Mutating a minibinder against a Mesorhizobium STAS/SEC14 domain-containing protein

The target is a STAS/SEC14 domain-containing protein from Mesorhizobium: MAVFLQRNGALVSLLAEAPADPADGERYVEALGRLSLEQEPFVLLVDIGIEIALSDAQRKAQNLWYKAQREQLEKACRACALVRSAADDNMQRVWQSLFGFPVLVTRSRAEADAFLSGYAPKDYAK

The starting design is an 80-residue minibinder: NEEIDFEKEEEGENYDEDDKEVRKIANKLYKEIRKAKSKEEAKEIVLNAFKAQKEKQKKDGPFYIFAFIGILEKVIKELQ

In silico complex, binder last:
């Protein structure tokens, strides 16, 4: 299994794990669509541990999703943490500039978890 | 400035033209990165291209921000 979206209480996780799967690009775009349908408050973890090869149509869909769905995402999403091996201050500034909620880009899953816990909705107890 | 119509996108949209534009921008960017005198200069080149594309997104429609994030990530990994 490579790319999947799961929800546990107020934590929504978009995860990608080895081995890579030819359908990963499709799963990723589908996950973005599902994410923008979330109406209950959440915090978002993105931990993409593999390279996802997107077709040209999938790249277009990702771009259109951002243009069309950013504001809707911002209604329910309280914070996002991205775990990336290439995290640095420049990457942090880039990702933060895309969204109105707090965004952390970090190499540390523990730091991501701590960051998200500070923004979790009070019903997060699950 | 032209709009993308989501309801008619696949019928009336030339997605091959969008793909050609992304490839052109990426190729130009890679040529500039190869000329960079340092890894820090290479990062700055990518960040400036990202900022320019973000401003174009506000005015001109299609936006390929995630391609530039991918390029920045590659540059950072090569520096490590």

The site is mostly helical. The target's Tyr66, Met91, Val94, Trp95 and Leu98 form a hydrophobic patch, bordered by polar residues including Asn63, Arg84, Asp88, Asn90 and Arg93. The binder covers it mainly with its second and third helices.

All structures and changes in binding described here are computed, and none comes from an experiment. Each mutant is made from, and compared with, the best binder so far, called the parent.

The first mutant is Asp19Val/Leu72Phe/Ile76Arg. In the parent, Asp19 lies against the target's like-charged Asp56, while in the third helix Leu72 touches target Met91 and Ile76 touches target Ala86, Asp88 and Met91. Predicted affinity is lower. The mutant cannot be placed reliably on the target, so its contacts are unknown, though larger side chains may crowd the surface around Met91.

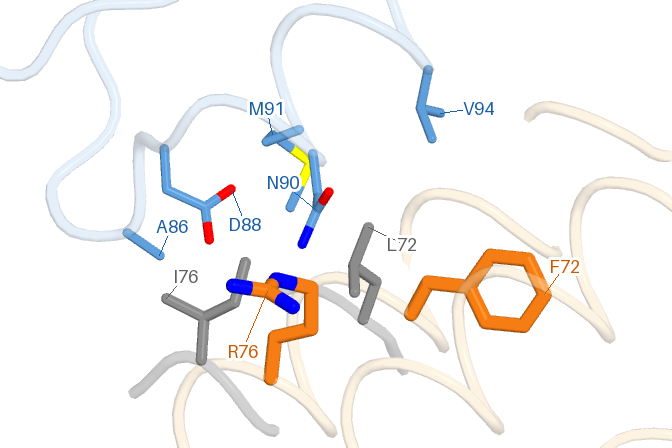
Ile76Arg and Leu72Phe, overlaid on the parent's pose near target Ala86, Asp88 and Met91, with old side chains gray, new ones orange and target residues blue. These views use one predicted model apiece and draw its polar contacts as dashes; a bond that most other predictions lack is treated as absent in the text.

Phe50Gln/Phe66Thr changes two aromatic residues. Phe50, in the second helix, rests on target Val94 and Leu98, and Phe66, in the third, sits among target Gln62, Tyr66, Trp95 and Leu98. The calculation strongly disfavors the pair and finds no dependable binding mode. Smaller polar side chains probably cover the hydrophobic patch poorly, although the two effects cannot be separated.

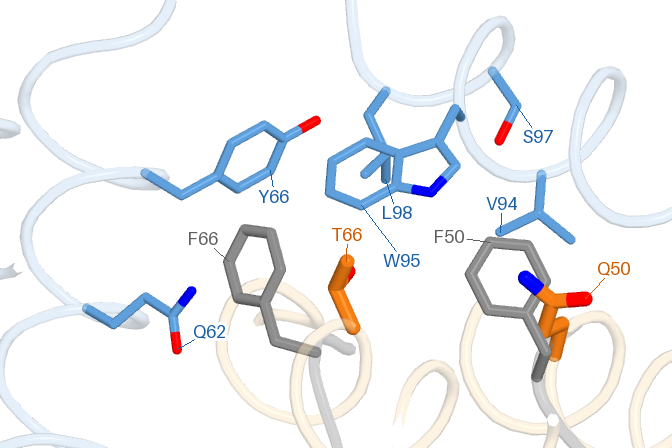
Phe66Thr and Phe50Gln, overlaid on the parent's pose beside target Tyr66, Val94, Trp95 and Leu98.

In Lys28Arg/Ile65Pro, the first-helix Lys28 has no steady target contact, and Ile65, at the start of the third helix, touches target Leu98. The change is predicted to be beneficial, and this mutant becomes the parent. Pro65 keeps Leu98 and also reaches target Tyr66, Arg28 remains uninvolved, and binder Asp19 loses its contact with target Asp56. Proline often suits a helix's first turn and may stiffen it against the patch, though relief of charge repulsion could also contribute.

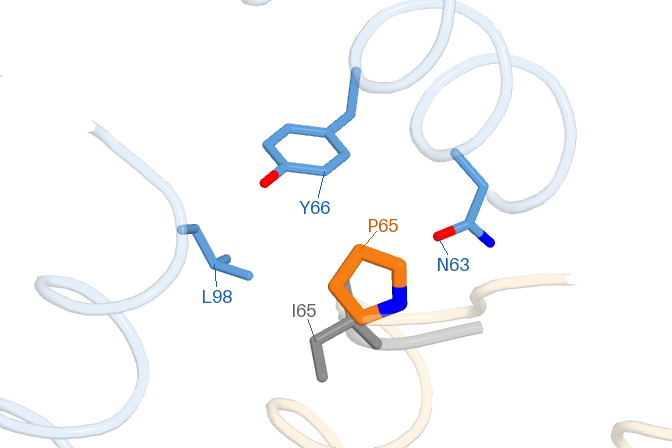
Ile65Pro with target Asn63, Tyr66 and Leu98.

Ile69Gly/Ile76His alters the third helix, where Ile69 meets target Met91, Val94 and Trp95, and Ile76 meets target Ala86, Asp88 and Met91. Predicted affinity is far lower, and the modelled complex is uncertain. Glycine removes a central hydrophobic side chain and tends to destabilize helices, while histidine may be too polar a substitute for isoleucine.

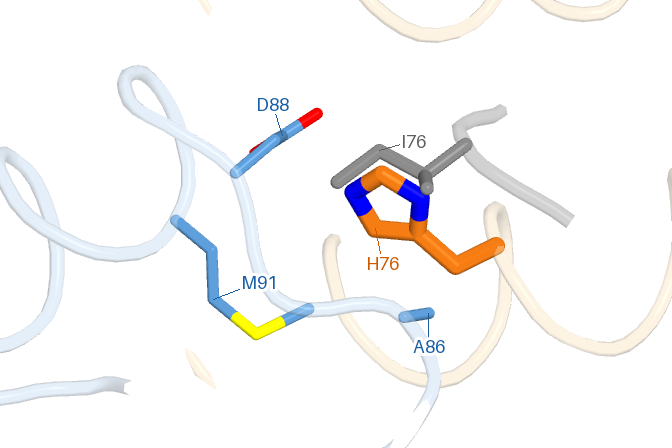
Ile76His with target Ala86, Asp88 and Met91.

Asn48Thr/Ala67Asp changes residues in the second and third helices, neither in consistent contact with the target. The calculation favors this mutant, so both mutations are carried forward. Asp67 forms a hydrogen bond to target Asn63, and binder Asp19 now touches target Lys60. Thr48 has no steady partner, which makes the new hydrogen bond a plausible explanation, although it is not tested alone.

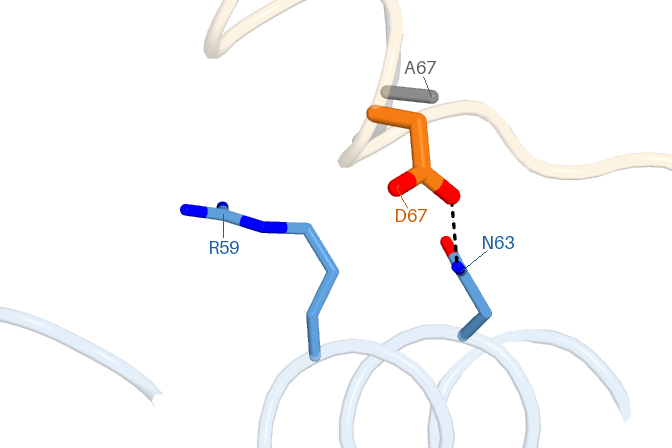
Ala67Asp with target Arg59 and Asn63.

Gln53Phe/Asp60Glu replaces two second-helix residues that have no regular partner on the target. It is predicted to be strongly deleterious. Neither new residue engages the target, so the contacts do not explain the loss.

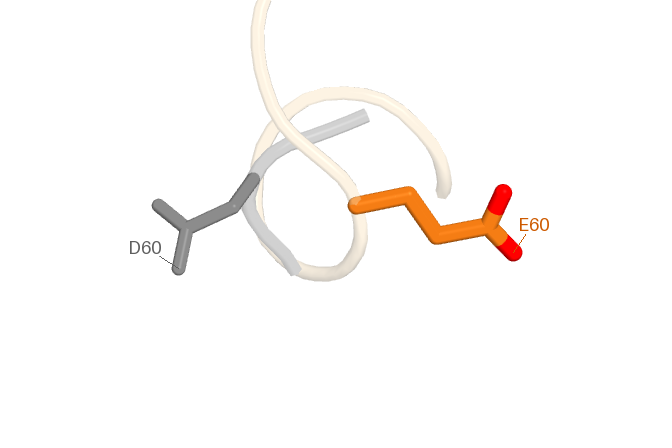
Asp60Glu, with no target residue near enough to be drawn.

Glu40Lys/Asp60Glu combines the same mutation at position 60 with a charge reversal at Glu40, a second-helix residue that grazes target Asn90. Predicted affinity falls steeply, and no reliable pose emerges. Suspicion falls on the shared Asp60Glu, perhaps through an effect on the binder's local shape, but each accompanying mutation could be harmful too.

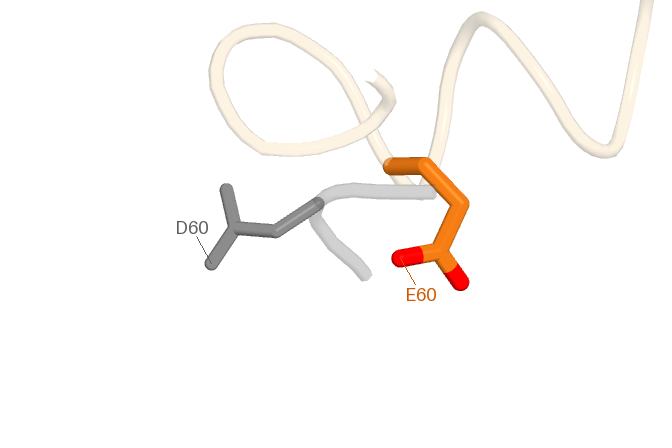
Asp60Glu overlaid on the parent's pose, with no target residue in drawing range.

Next comes Arg23Lys/Glu41Lys/Gln53Phe. Arg23, in the first helix, only brushes target Asp56, and Glu41 and Gln53, in the second, lack steady contacts. The mutant is disfavored. Lys23 sits near the like-charged target Arg59, Lys41 and Phe53 find no partner, and binder Tyr64 gains a contact with target Lys67. Repulsion may contribute, as may Phe53, which appeared in an earlier disfavored mutant.

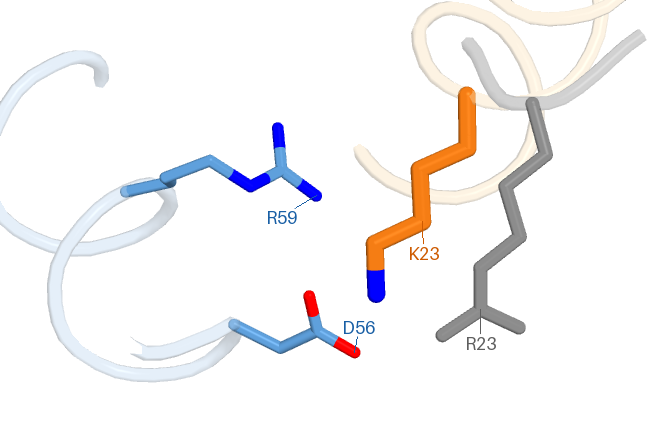
Arg23Lys with target Asp56 and Arg59.

Phe50Leu/Tyr64Ala changes Phe50, which covers target Val94 and Leu98, and Tyr64, a loop residue lying against target Asn63. Predicted affinity is much lower, with no trustworthy placement of the binder. Leucine is hydrophobic but may lack the ring's reach, or the loop may depend on its tyrosine.

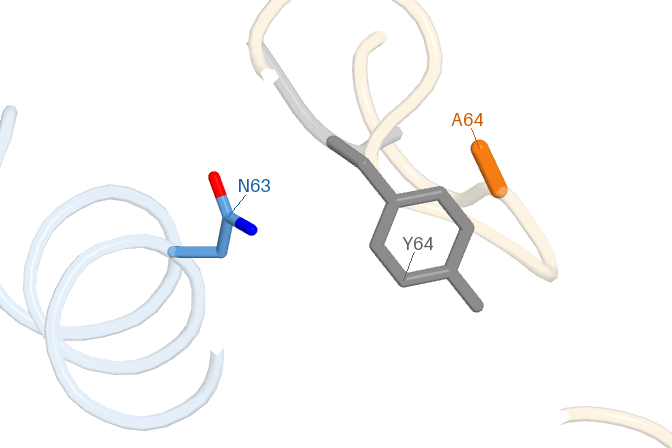
Tyr64Ala overlaid on the parent's pose beside target Asn63.

Glu40Val/Tyr64Met involves Glu40, at the fringe of target Asn90, and again Tyr64, next to target Asn63. The calculation heavily disfavors it and leaves the pose unresolved. Both replacements of Tyr64 accompany large losses, suggesting that its ring supports the loop. However, both replacements of Glu40 do as well, so the cause remains ambiguous.

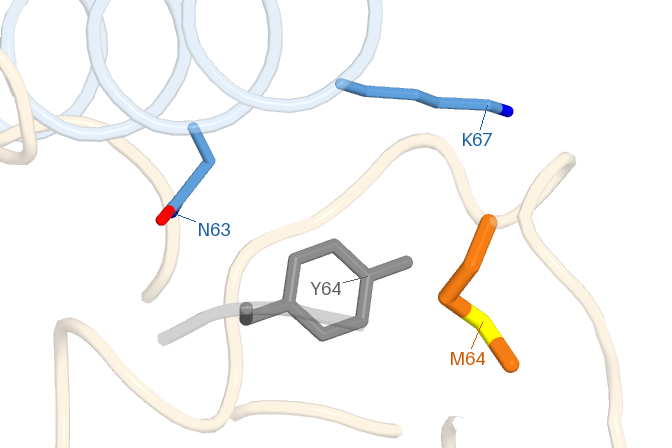
Tyr64Met overlaid on the parent's pose near target Asn63 and Lys67.

Leu47Phe/Pro65Ile/Asp67Ser spans the second and third helices. Leu47 touches target Asn90, Pro65 rests on target Tyr66 and Leu98, and Asp67 hydrogen-bonds to target Asn63. The combination is predicted to be highly deleterious. Phe47 lies against target Arg93 and Val94, Ile65 keeps Tyr66 but trades Leu98 for a backbone hydrogen bond to Asn63, and Ser67 only skims target Arg59 and Asn63. Among other shifts, binder Leu72 leaves target Met91. Undoing two previously retained mutations probably outweighs the new contacts.

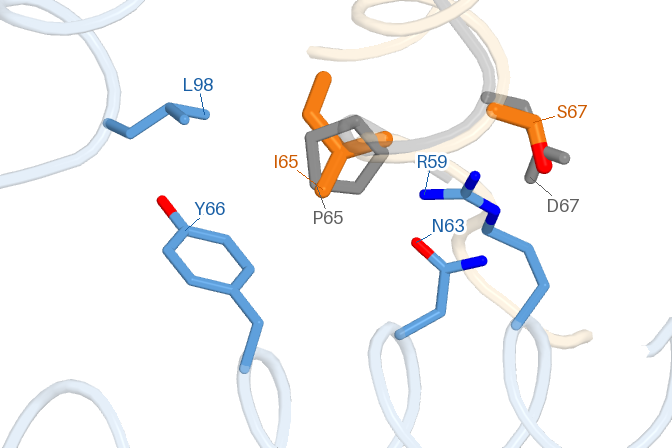
Pro65Ile and Asp67Ser with target Arg59, Asn63, Tyr66 and Leu98.

Lys8Asn/Leu47Glu/Pro62Glu changes Leu47, beside target Asn90, and two loop residues without steady contacts. Predicted affinity is higher, and the mutant becomes the parent. Glu47 makes a hydrogen bond to Asn90 and a salt bridge with target Arg93, and binder Glu44, a helical turn away, gains the same interactions. Glu62 just reaches target Lys67, and Asn8 stays uninvolved. Matching acidic side chains to this polar, positively charged edge likely compensates for some packing lost elsewhere, though the loop mutations may also matter.

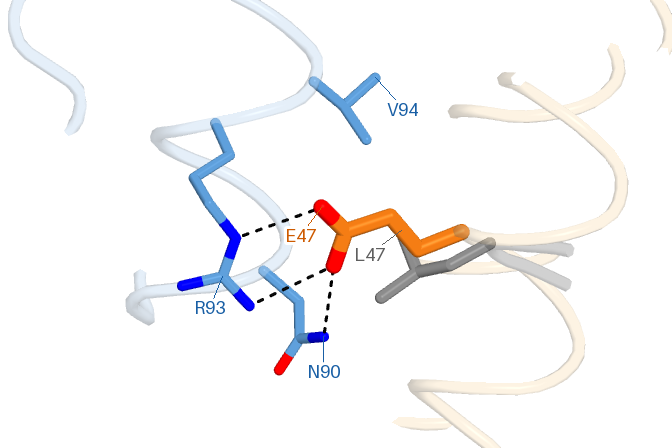
Leu47Glu with target Asn90, Arg93 and Val94.

In Arg28Lys/Glu47Phe/Pro65Ile, the outgoing Arg28 has no steady partner, Glu47 bonds to target Asn90 and Arg93, and Pro65 touches target Tyr66 and Leu98. Predicted affinity drops sharply. Lys28 remains uninvolved, and Ile65 keeps proline's partners while adding a backbone hydrogen bond to target Asn63. Phe47 leans on target Arg93 and Val94 without glutamate's polar bonds, and binder Glu44 loses its hydrogen bond to Asn90. The weakened polar network and the loss of proline's rigidity are both possible causes.

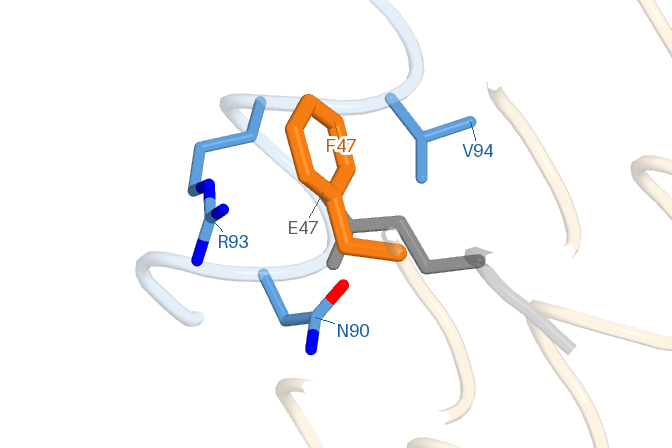
Glu47Phe with target Asn90, Arg93 and Val94.

Lys43Leu/Glu47Trp changes two charged residues in the second helix. Lys43 forms a salt bridge with target Asp88 and touches Asn90, while Glu47 pairs with target Asn90 and Arg93. This mutant is strongly disfavored. Leu43 keeps only the Asn90 contact, Trp47 spreads over target Arg93, Val94 and Ser97, and binder Glu44 and Asp67 lose hydrogen bonds. Nonpolar contact appears to be a poor exchange for charge pairing here.

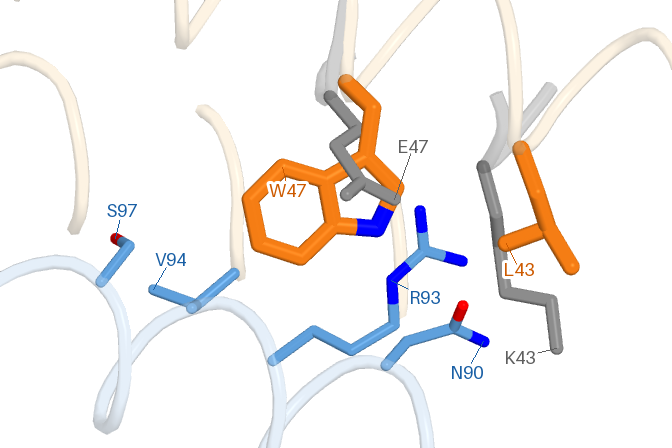
Glu47Trp and Lys43Leu, with the parent overlaid on the mutant's pose, near target Asn90, Arg93, Val94 and Ser97.

Glu47Tyr/Leu72Ser replaces that same partner of target Asn90 and Arg93, along with Leu72, which now touches target Asn90 and Met91. The calculation predicts a large loss of affinity. Tyr47 rests on target Arg93 and Val94, Ser72 has no lasting contact, and binder Glu73 and Ile76 lose touch with target Ala86. Every aromatic tried at position 47 accompanies a large loss, which suggests a poor fit, although each comes with other mutations.

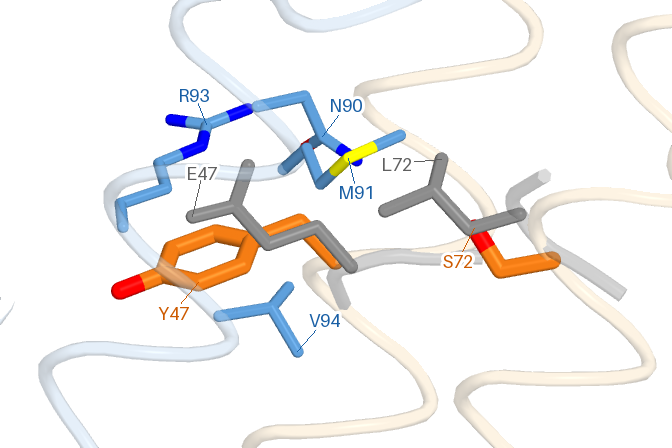
Glu47Tyr and Leu72Ser with target Asn90, Met91, Arg93 and Val94.

Asp18Ser/Glu73Asp changes Asp18, in the first helix, which grazes target Lys60, and Glu73, in the third, which forms a salt bridge with target Arg84 and touches Ala86. The pair is predicted to be roughly neutral, and the parent is kept. Ser18 has no steady contact, while Asp73 preserves both interactions, suggesting that this salt bridge tolerates a shorter acid.

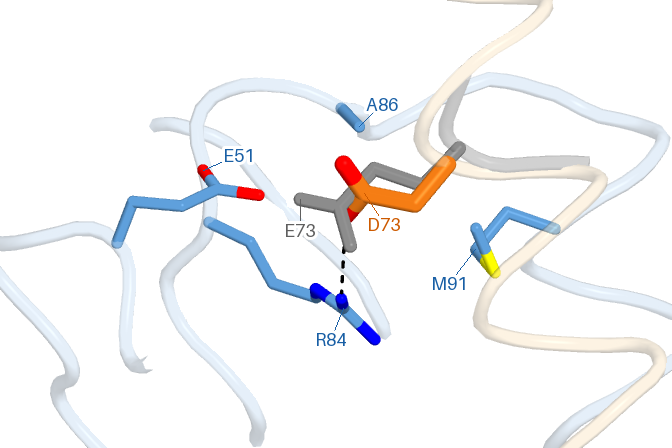
Glu73Asp with target Glu51, Arg84, Ala86 and Met91.

The best design overall is Lys8Asn/Lys28Arg/Leu47Glu/Asn48Thr/Pro62Glu/Ile65Pro/Ala67Asp. Its predicted affinity is far higher than that of the starting design, and its interface is modelled with confidence.

Its sequence is: NEEIDFENEEEGENYDEDDKEVRKIANRLYKEIRKAKSKEEAKEIVETAFKAQKEKQKKDGEFYPFDFIGILEKVIKELQ

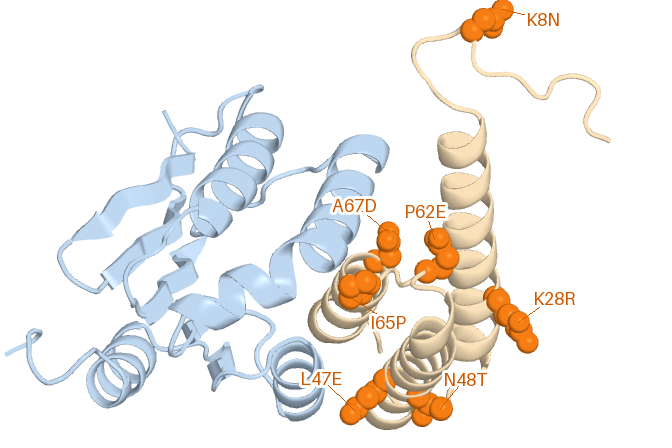
The whole final complex, with the target pale blue, the binder pale orange and side chains that differ from the start as orange spheres.

Against this target, the predictions favor a hydrophobic center with a chemically matched polar rim. In the center, binder Phe50, Phe63 and Phe66 supply aromatic rings, and Ile69, Leu72 and Ile76 supply aliphatic bulk, together covering target Tyr66, Met91, Val94, Trp95 and Leu98. The favored designs begin the third helix with Pro65.

At the rim, the predictions favor binder Lys43 opposite target Asp88, Glu44 and Glu47 opposite target Asn90 and Arg93, Asp67 opposite target Asn63, and either acid at position 73 opposite target Arg84. They disfavor designs that shrink the central side chains or make them polar, put an aromatic at binder position 47, or replace binder Glu40, Gln53, Asp60 or Tyr64, even though these four have little direct contact with the target. Because the mutations always came in groups, each single-position preference remains an inference.